A tryptophan on a short helix, flanked by proline-containing loops, marks this site on a helix-turn-helix transcriptional regulator from Mycobacteriales. The binder is an antibody Fv, numbered sequentially along each chain. All structures and binding outcomes here are computed, and none was measured.

Target: MIVYLSRGEIAERLGLSLDTVKSYDKLGYLPEPDAQIGRNKGWLPATIDAWNADRPGRGARTDLRES

Starting design: VH: EVQLQQSGAELVKPGASVKISCKASGYTFTVFGMNWVKQSRGKSLEWIGYILPKSDKTNYNQRFKGKATLTVDKSSSTAYIQLNSLTSEDSAVYYCARGVGVGAPLMDYWGQGTSVTVSS VL: DIVMTQTTSSLSASLGDRVTISCRASQDIDKNLNWYQQKPDGTVKLLLYYADNLNSGVPSRFSGSGSGTDYSLTISNLEPEDIATYYCQQFKSSPTTFGGGTKLEIK

A model of the two together, with the target as the first chain:
């Protein structure tokens, strides 16, 4: 009944490339996962939406990829 | 509006412990990490560590392991730092600061600071 | 630990001036650097993140530049409310560390 987003599904939801979301994950910019099965992370849609709405530099997300 | 409200100033004796609170409002408490930062008088800022409110996972600056303990109360959206075995070197202003993400490299909102004075 | 050095501890400038505050890292931090403003009353705000991205609500007269080990914060057209101490912070490696601060005074 509970649906969790993968990194690829975060990318689709936010209109970002998968590489951008992977970079955010590596840099520790993503919120803590809501679920994890082994090494696979999952986030509730509400978690991602709350994070995305409040994080600094919403309009400059692509710049964070380059780090 | 994001707000971090810290508890008031503390005057304590050497060897005592103190617990500072940081009440968060205006955002989803469990989505962002909470950092603590020390500023001694006339000195730069020192990162103490962070806590992830959802899982209670902590990451400490090695210099503060054993000195500081970070906790949260999710039901009240409040983060805490406890400082143990206080000495005059612990006299400082302590800030809580919201971190973006699990690595907390960005501290985008800061509390007002809590002054701790350790006097004999 | 990565050491962050702000060689200039204090600056004095006139209203309307352009001021540049420098920050040097002890090793390459690949733009993993933020800038903070601390007002005299102790209030701290994030100004810039990832070297040159302006935080929401920060006036456009603030800008950042740099790469590698050398970074700068520039304030154009100084205003009275810019009286503050400015800190850089690296987040390339743990523990995150801050520069010593540069205090800006307006004469």
């Amino acid at each position: 009944m509970i649906v969790y987003l993968s990194r690829g599904e975060i990318a689709e939801r936010l209109g970002l490339s998968l590489d951008t979301v992977k970079s955010y994950d590596k840099l520790g910019y993503l919120p803590e996962p809501d679920a994890q099965i082994g090494r696979n992370k999952g986030w509730l849609p509400a978690t991602i939406d709350a994070w995305n709405a409040d994080r600094p530099g919403r309009g400059a997300r692509t710049d964070l990829r380059e780090s | 509006e994001v707000q971090l409200q810290q508890s008031g100033a503390e005057l304590v004796k050497p060897g005592a412990s103190v617990k500072i609170s940081c009440k968060a409002s205006g955002y989803t408490f469990t989505v962002f990490g909470m950092n603590w930062v020390k500023q001694s008088r006339g000195k730069s800022l020192e990162w103490i560590g962070y806590i992830l409110p959802k899982s209670d996972k902590t990451n400490y600056n090695q210099r503060f392991k054993g000195k500081a303990t970070l906790t949260v109360d999710k039901s009240s959206s409040t983060a805490y730092i406890q400082l143990n075995s206080l000495t005059s070197e612990d006299s400082a202003v302590y800030y809580c600061a919201r971190g973006v993400g699990v690595g907390a490299p960005l501290m985008d909102y800061w509390g007002q600071g809590t002054s701790v004075t350790v006097s004999s | 630990d990565i050491v962050m050095t702000q060689t200039t501890s204090s600056l004095s400038a006139s209203l309307g001036d352009r001021v540049t505050i420098s920050c040097r890292a002890s090793q390459d931090i690949d733009k993993n650097l933020n800038w903070y403003q601390q007002k005299p009353d102790g209030t701290v705000k994030l100004l810039l993140y990832y070297a040159d991205n302006l935080n929401s609500g920060v006036p456009s007269r603030f800008s950042g530049s740099g790469s590698g080990t050398d970074y700068s914060l520039t304030i154009s057209n100084l205003e009275p409310e810019d009286i503050a101490t400015y800190y850089c912070q690296q987040f390339k490696s743990s523990p995150t560390t801050f520069g010593g601060g540069t205090k800006l005074e307006i004469k």

## Two tyrosines and a glycine

What do heavy-chain p.Tyr27Arg and p.Gly101Asp do with light-chain p.Tyr50Asn? The predicted effect is strongly negative, so the start remains the best design so far. Gly101 lay alongside target Gly28 to Pro31, where aspartate may not fit, but no reliable pose emerges to check this.

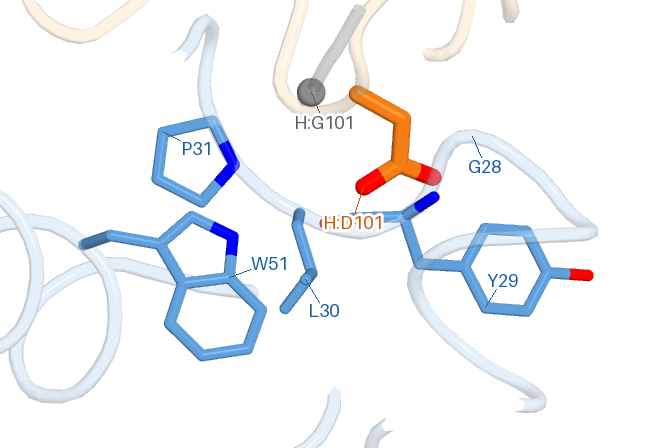
Heavy-chain p.Gly101Asp near target Gly28 to Pro31, with the old residue gray, the new orange and the target blue. Throughout, dashed lines are the polar contacts of just the one model drawn; the description keeps to bonds found in a majority of the models.

## Moving aromatic rings

How do heavy-chain p.Phe32Leu and p.Ser55Tyr fare with light-chain p.Asp30Arg? This mutant is far less likely to bind, by the model, and is dropped. Phe32 rested against target Trp51 and Asp54, and Ser55 hydrogen-bonded to target Glu32. Either may be missed, though the new pose is too uncertain to tell.

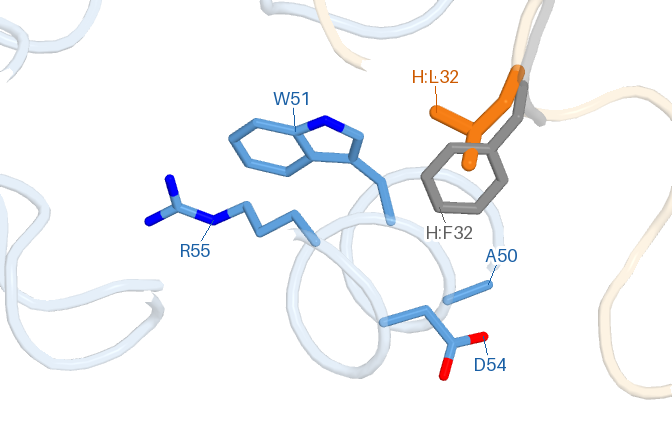
Heavy-chain p.Phe32Leu, laid onto the earlier pose, near target Trp51 and Asp54.

## Beside target Glu32

What follows from heavy-chain p.Leu52Val and p.Val102Asp? The modelled interaction gets much weaker, and both are discarded. The original residues each leaned on target Glu32, which could repel an aspartate. Without a dependable pose, that remains an inference.

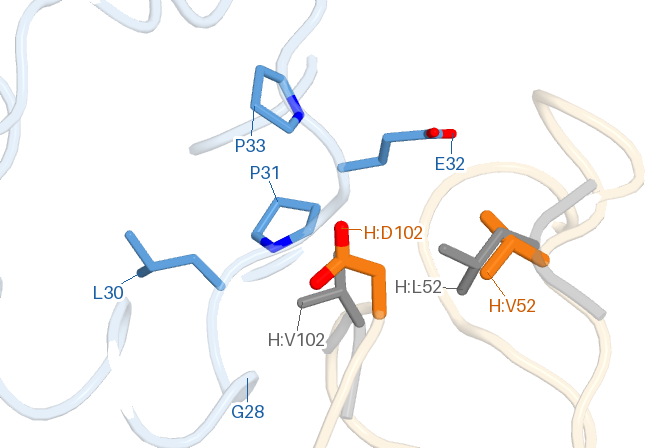
Heavy-chain p.Val102Asp and p.Leu52Val near target Gly28, Pro31 and Glu32.

## Lysine, alanine and threonine

What about heavy-chain p.Ser55Lys and p.Gly101Ala with light-chain p.Asn55Thr? The predicted effect is sharply negative, and none is kept. Lysine might complement target Glu32, but it replaces a compact hydrogen-bonding serine, while alanine may crowd the loop. No trustworthy pose separates these possibilities.

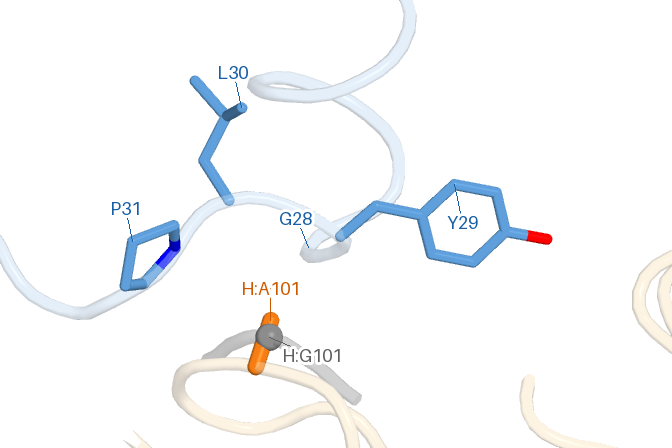
Heavy-chain p.Gly101Ala beside target Gly28 to Pro31.

## A light-chain tyrosine

What does light-chain p.Tyr50Ala do alone? The modelled interaction is essentially unchanged, so the start stays. Tyrosine touched target Leu64, whereas alanine meets target Arg65, suggesting that the ring is dispensable.

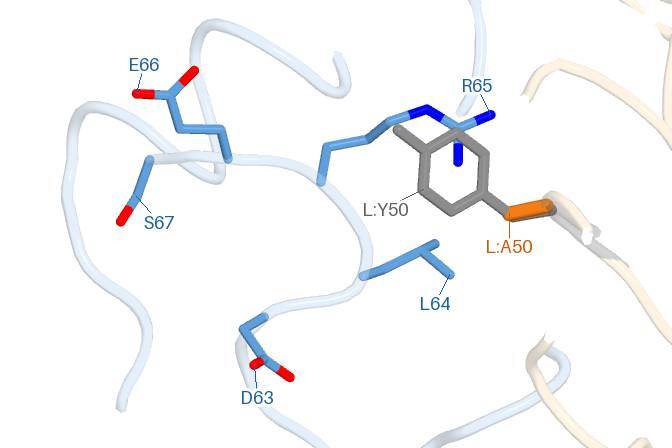
Light-chain p.Tyr50Ala near target Leu64 and Arg65.

## One base for another

Does heavy-chain p.Arg98Lys matter? Its predicted effect is neutral, and it is not adopted. Lysine keeps the hydrogen bond to target Asp54's backbone, so either donor seems adequate. Heavy-chain Tyr27 and Thr28 gain contact with target Asp54 and Ala50, respectively.

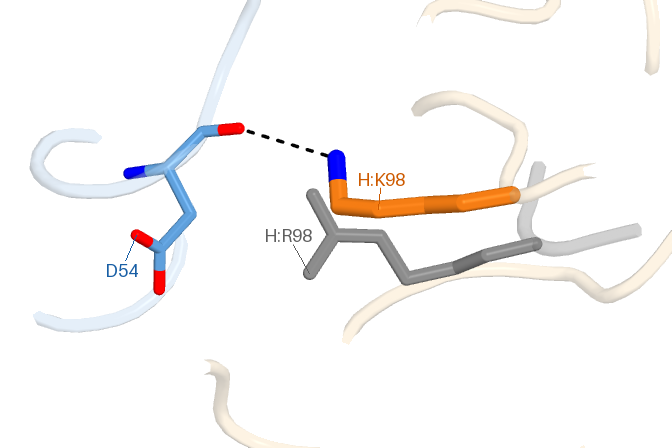
Heavy-chain p.Arg98Lys at target Asp54.

## Across the heavy-chain loops

How do heavy-chain p.Ser55Leu, p.Pro105Val and p.Asp108Glu combine? By the model, the mutant is much less likely to bind, and it is set aside with its pose unresolved. Leucine lacks Ser55's hydroxyl for target Glu32, Pro105 may have shaped its loop, and Asp108 touched target Pro56. Any could be responsible.

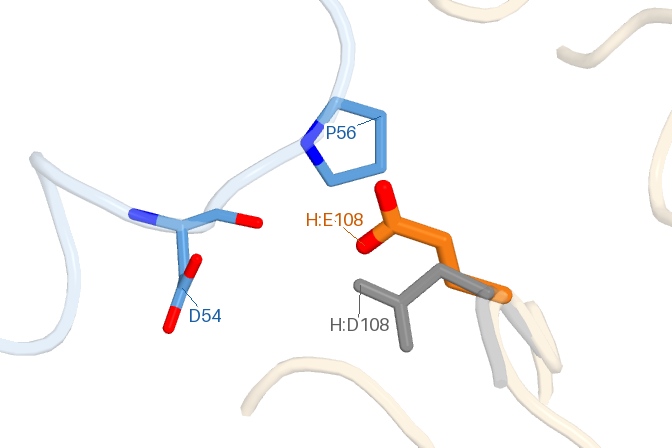
Heavy-chain p.Asp108Glu near target Asp54 and Pro56.

## An acid in CDR-H3

What comes of heavy-chain p.Leu106Asp? The modelled interaction gets weaker, so leucine stays. It only grazed target Pro56, while aspartate forms a salt bridge with target Arg58. However, light-chain Tyr49 loses its contact with that proline, and the charge pair may not repay the lost nonpolar packing.

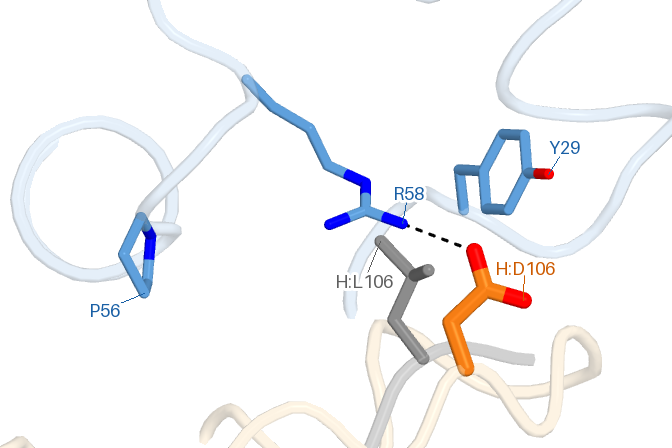
Heavy-chain p.Leu106Asp among target Tyr29, Pro56 and Arg58.

## A ring near target Pro56

What happens with heavy-chain p.Val100Phe plus light-chain p.Asp30Ser and p.Asn53Leu? Predicted binding stays about level, and the start is retained. Phenylalanine extends valine's contact with target Pro56 to Trp51 and Arg55, and the new leucine reaches target Leu64. Heavy-chain Asp108 loses target Pro56, so gains and losses may cancel.

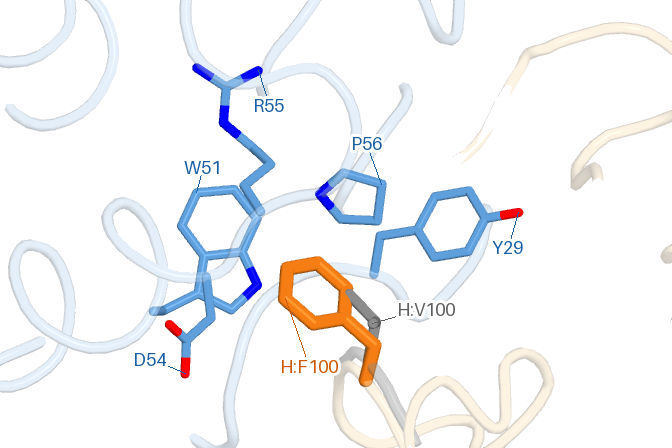
Heavy-chain p.Val100Phe near target Trp51, Arg55 and Pro56.

## Histidine, lysine and leucine

How does heavy-chain p.Phe32His fare with light-chain p.Asn32Lys and p.Tyr50Leu? The predicted effect is positive, making this the best design so far. Histidine keeps a ring against target Trp51 but leaves Asp54, which heavy-chain Val2 now touches. Leu50 meets target Leu27 instead of Leu64, a natural nonpolar pairing, while Lys32 only brushes Leu27, as asparagine did. No single change can claim the gain.

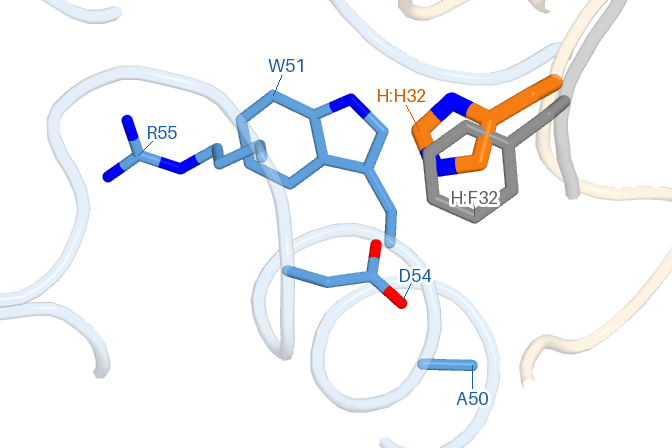
Heavy-chain p.Phe32His near target Trp51 and Asp54.

## Larger side chains

What do heavy-chain p.Lys54Arg, p.Gly101Ala and p.Leu106Tyr bring? The modelled interaction weakens greatly, and all are rejected. Lys54 paired with target Asp34, and Leu106 lay against target Tyr29 and Pro56. Extra bulk may crowd the interface, though there is no credible pose to inspect.

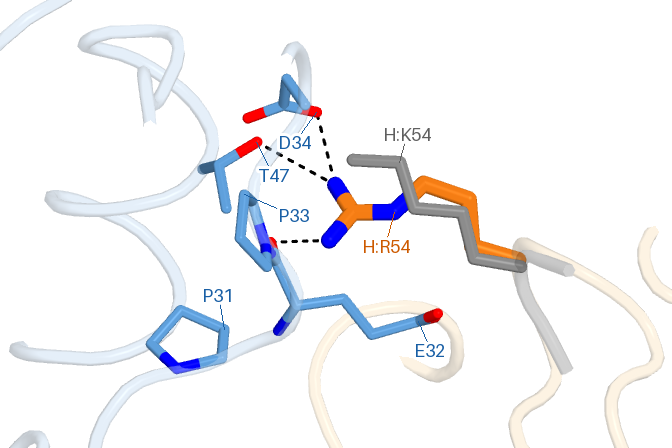
Heavy-chain p.Lys54Arg near target Glu32 and Asp34.

## The light-chain edge

What is the effect of light-chain p.Lys31Asp and p.Asn53His? This mutant is more likely to bind, by the model, and becomes the best design so far. Neither original residue held a steady contact. Histidine now skims target Thr62 and Arg65, and aspartate stays clear, so the contacts explain little.

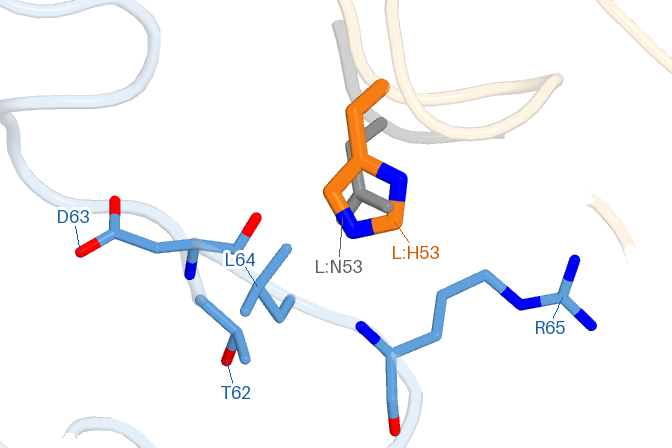
Light-chain p.Asn53His near target Thr62 and Arg65.

## A hydroxyl in CDR-H3

How does heavy-chain p.Val102Ser fare alone? The modelled interaction gets stronger, and serine is carried forward. It preserves valine's backbone hydrogen bonds with target Gly28 and Leu30 and its contact with Pro31 and Glu32. It also gains a hydrogen bond to Leu30's backbone, which probably outweighs the packing lost at Gly28.

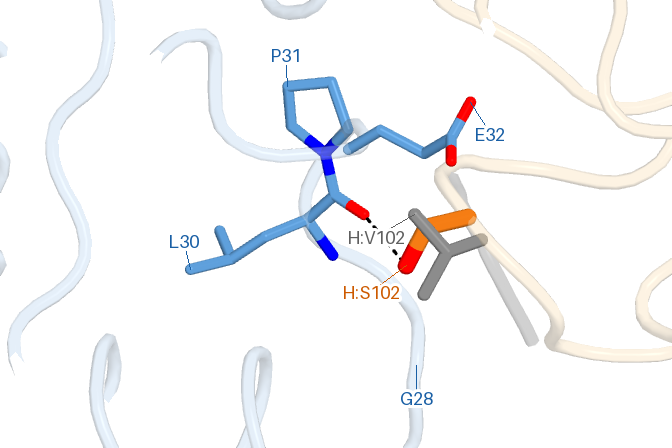
Heavy-chain p.Val102Ser beside target Gly28, Leu30, Pro31 and Glu32.

## Two reversions and an arginine

What if heavy-chain p.Ser102Val and p.Leu106Arg join light-chain p.His53Asn? The predicted effect is heavily negative, and the serine design stands. The extra bond to target Leu30 disappears, as does histidine's contact with target Thr62. Arg106 still touches target Tyr29, but light-chain Tyr49 again loses target Pro56. Blame cannot be apportioned.

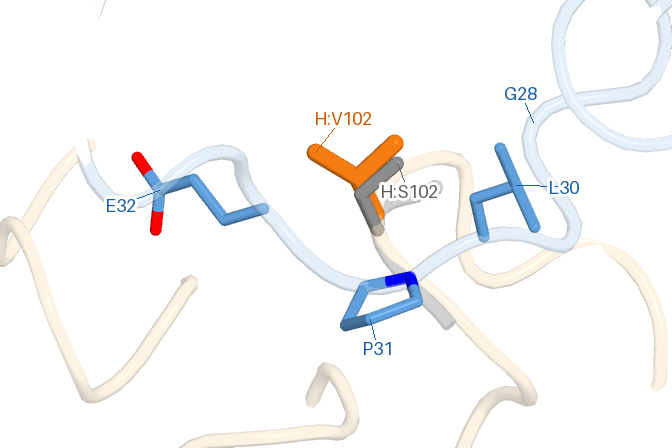
Heavy-chain p.Ser102Val beside target Gly28, Leu30 and Glu32.

## A leucine isomer

What does heavy-chain p.Leu52Ile do? Binding becomes less likely, by the model, so leucine remains. Isoleucine still touches target Glu32, and heavy-chain Lys57 gains a salt bridge there. But heavy-chain Lys54 loses its packing on that glutamate and Ser55 its backbone hydrogen bond, suggesting that the shifted branch disturbs these neighbours.

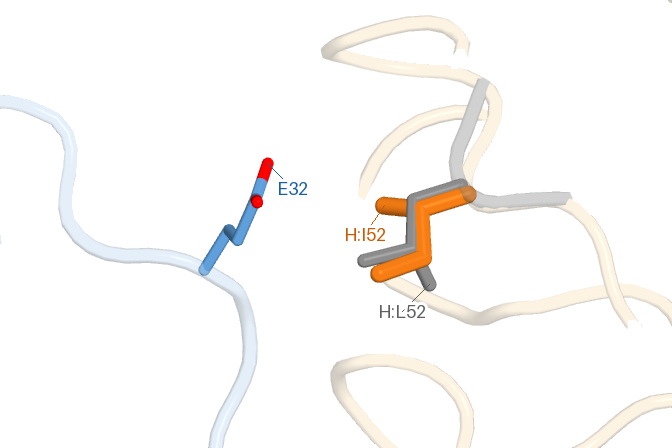
Heavy-chain p.Leu52Ile against target Glu32.

## Lysine, methionine and isoleucine

How do heavy-chain p.Tyr27Lys and p.Asp108Met fare with light-chain p.Phe91Ile? The modelled interaction is far weaker, and none is retained. Methionine adds target Arg55 to aspartate's contact with Pro56, while the other positions make little contact before or after. Heavy-chain Val2, heavy-chain Leu106 and light-chain Leu50 lose target Asp54, Tyr29 and Leu27, respectively, perhaps because the loops shift.

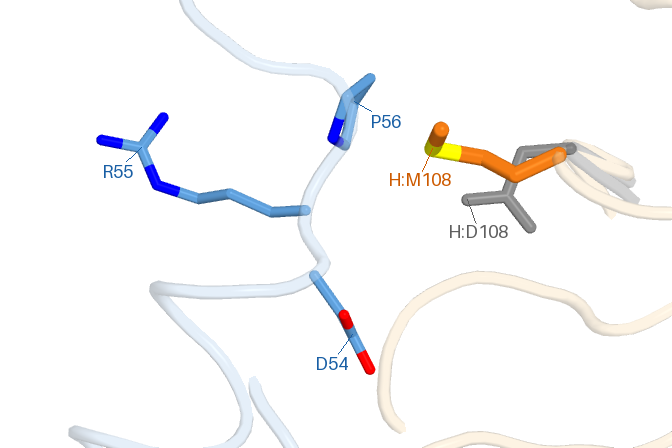
Heavy-chain p.Asp108Met near target Arg55 and Pro56.

## The resulting design

The overall best carries heavy-chain p.Phe32His and p.Val102Ser with light-chain p.Lys31Asp, p.Asn32Lys, p.Tyr50Leu and p.Asn53His. Its modelled interaction is far stronger than the start's, and its interface is confidently predicted.

Final design: VH: EVQLQQSGAELVKPGASVKISCKASGYTFTVHGMNWVKQSRGKSLEWIGYILPKSDKTNYNQRFKGKATLTVDKSSSTAYIQLNSLTSEDSAVYYCARGVGSGAPLMDYWGQGTSVTVSS VL: DIVMTQTTSSLSASLGDRVTISCRASQDIDDKLNWYQQKPDGTVKLLLYLADHLNSGVPSRFSGSGSGTDYSLTISNLEPEDIATYYCQQFKSSPTTFGGGTKLEIK

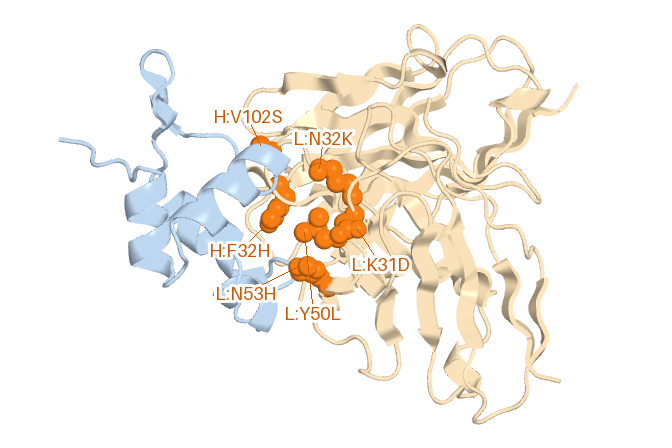
The final complex, with the target pale blue, the binder pale orange and the changed side chains as orange spheres.

## What the target wants

The predictions favor heavy-chain residues 102 to 104 hydrogen-bonding to the backbone of target Gly28 and Leu30, with small, polar serine at 102. Around target Glu32 and Asp34, they favor heavy-chain Leu52, Ser55 and a positive Lys54. Target Trp51 takes heavy-chain Val31 and a ring at 32, while target Asp54 accepts a basic donor at heavy-chain 98.

Nonpolar packing completes the modelled interface: heavy-chain Val100 and light-chain Tyr49 on target Pro56, heavy-chain Leu106 on target Tyr29, and light-chain Leu50 on target Leu27. Light-chain His53 reaches target Thr62 at the edge.

The predictions disfavor isoleucine at heavy-chain 52 and aspartate at 106, despite the salt bridges gained. Replacing heavy-chain Ser55, Gly101 or Asp108, or putting aspartate at 102, also looks risky, though these were tried only alongside other changes.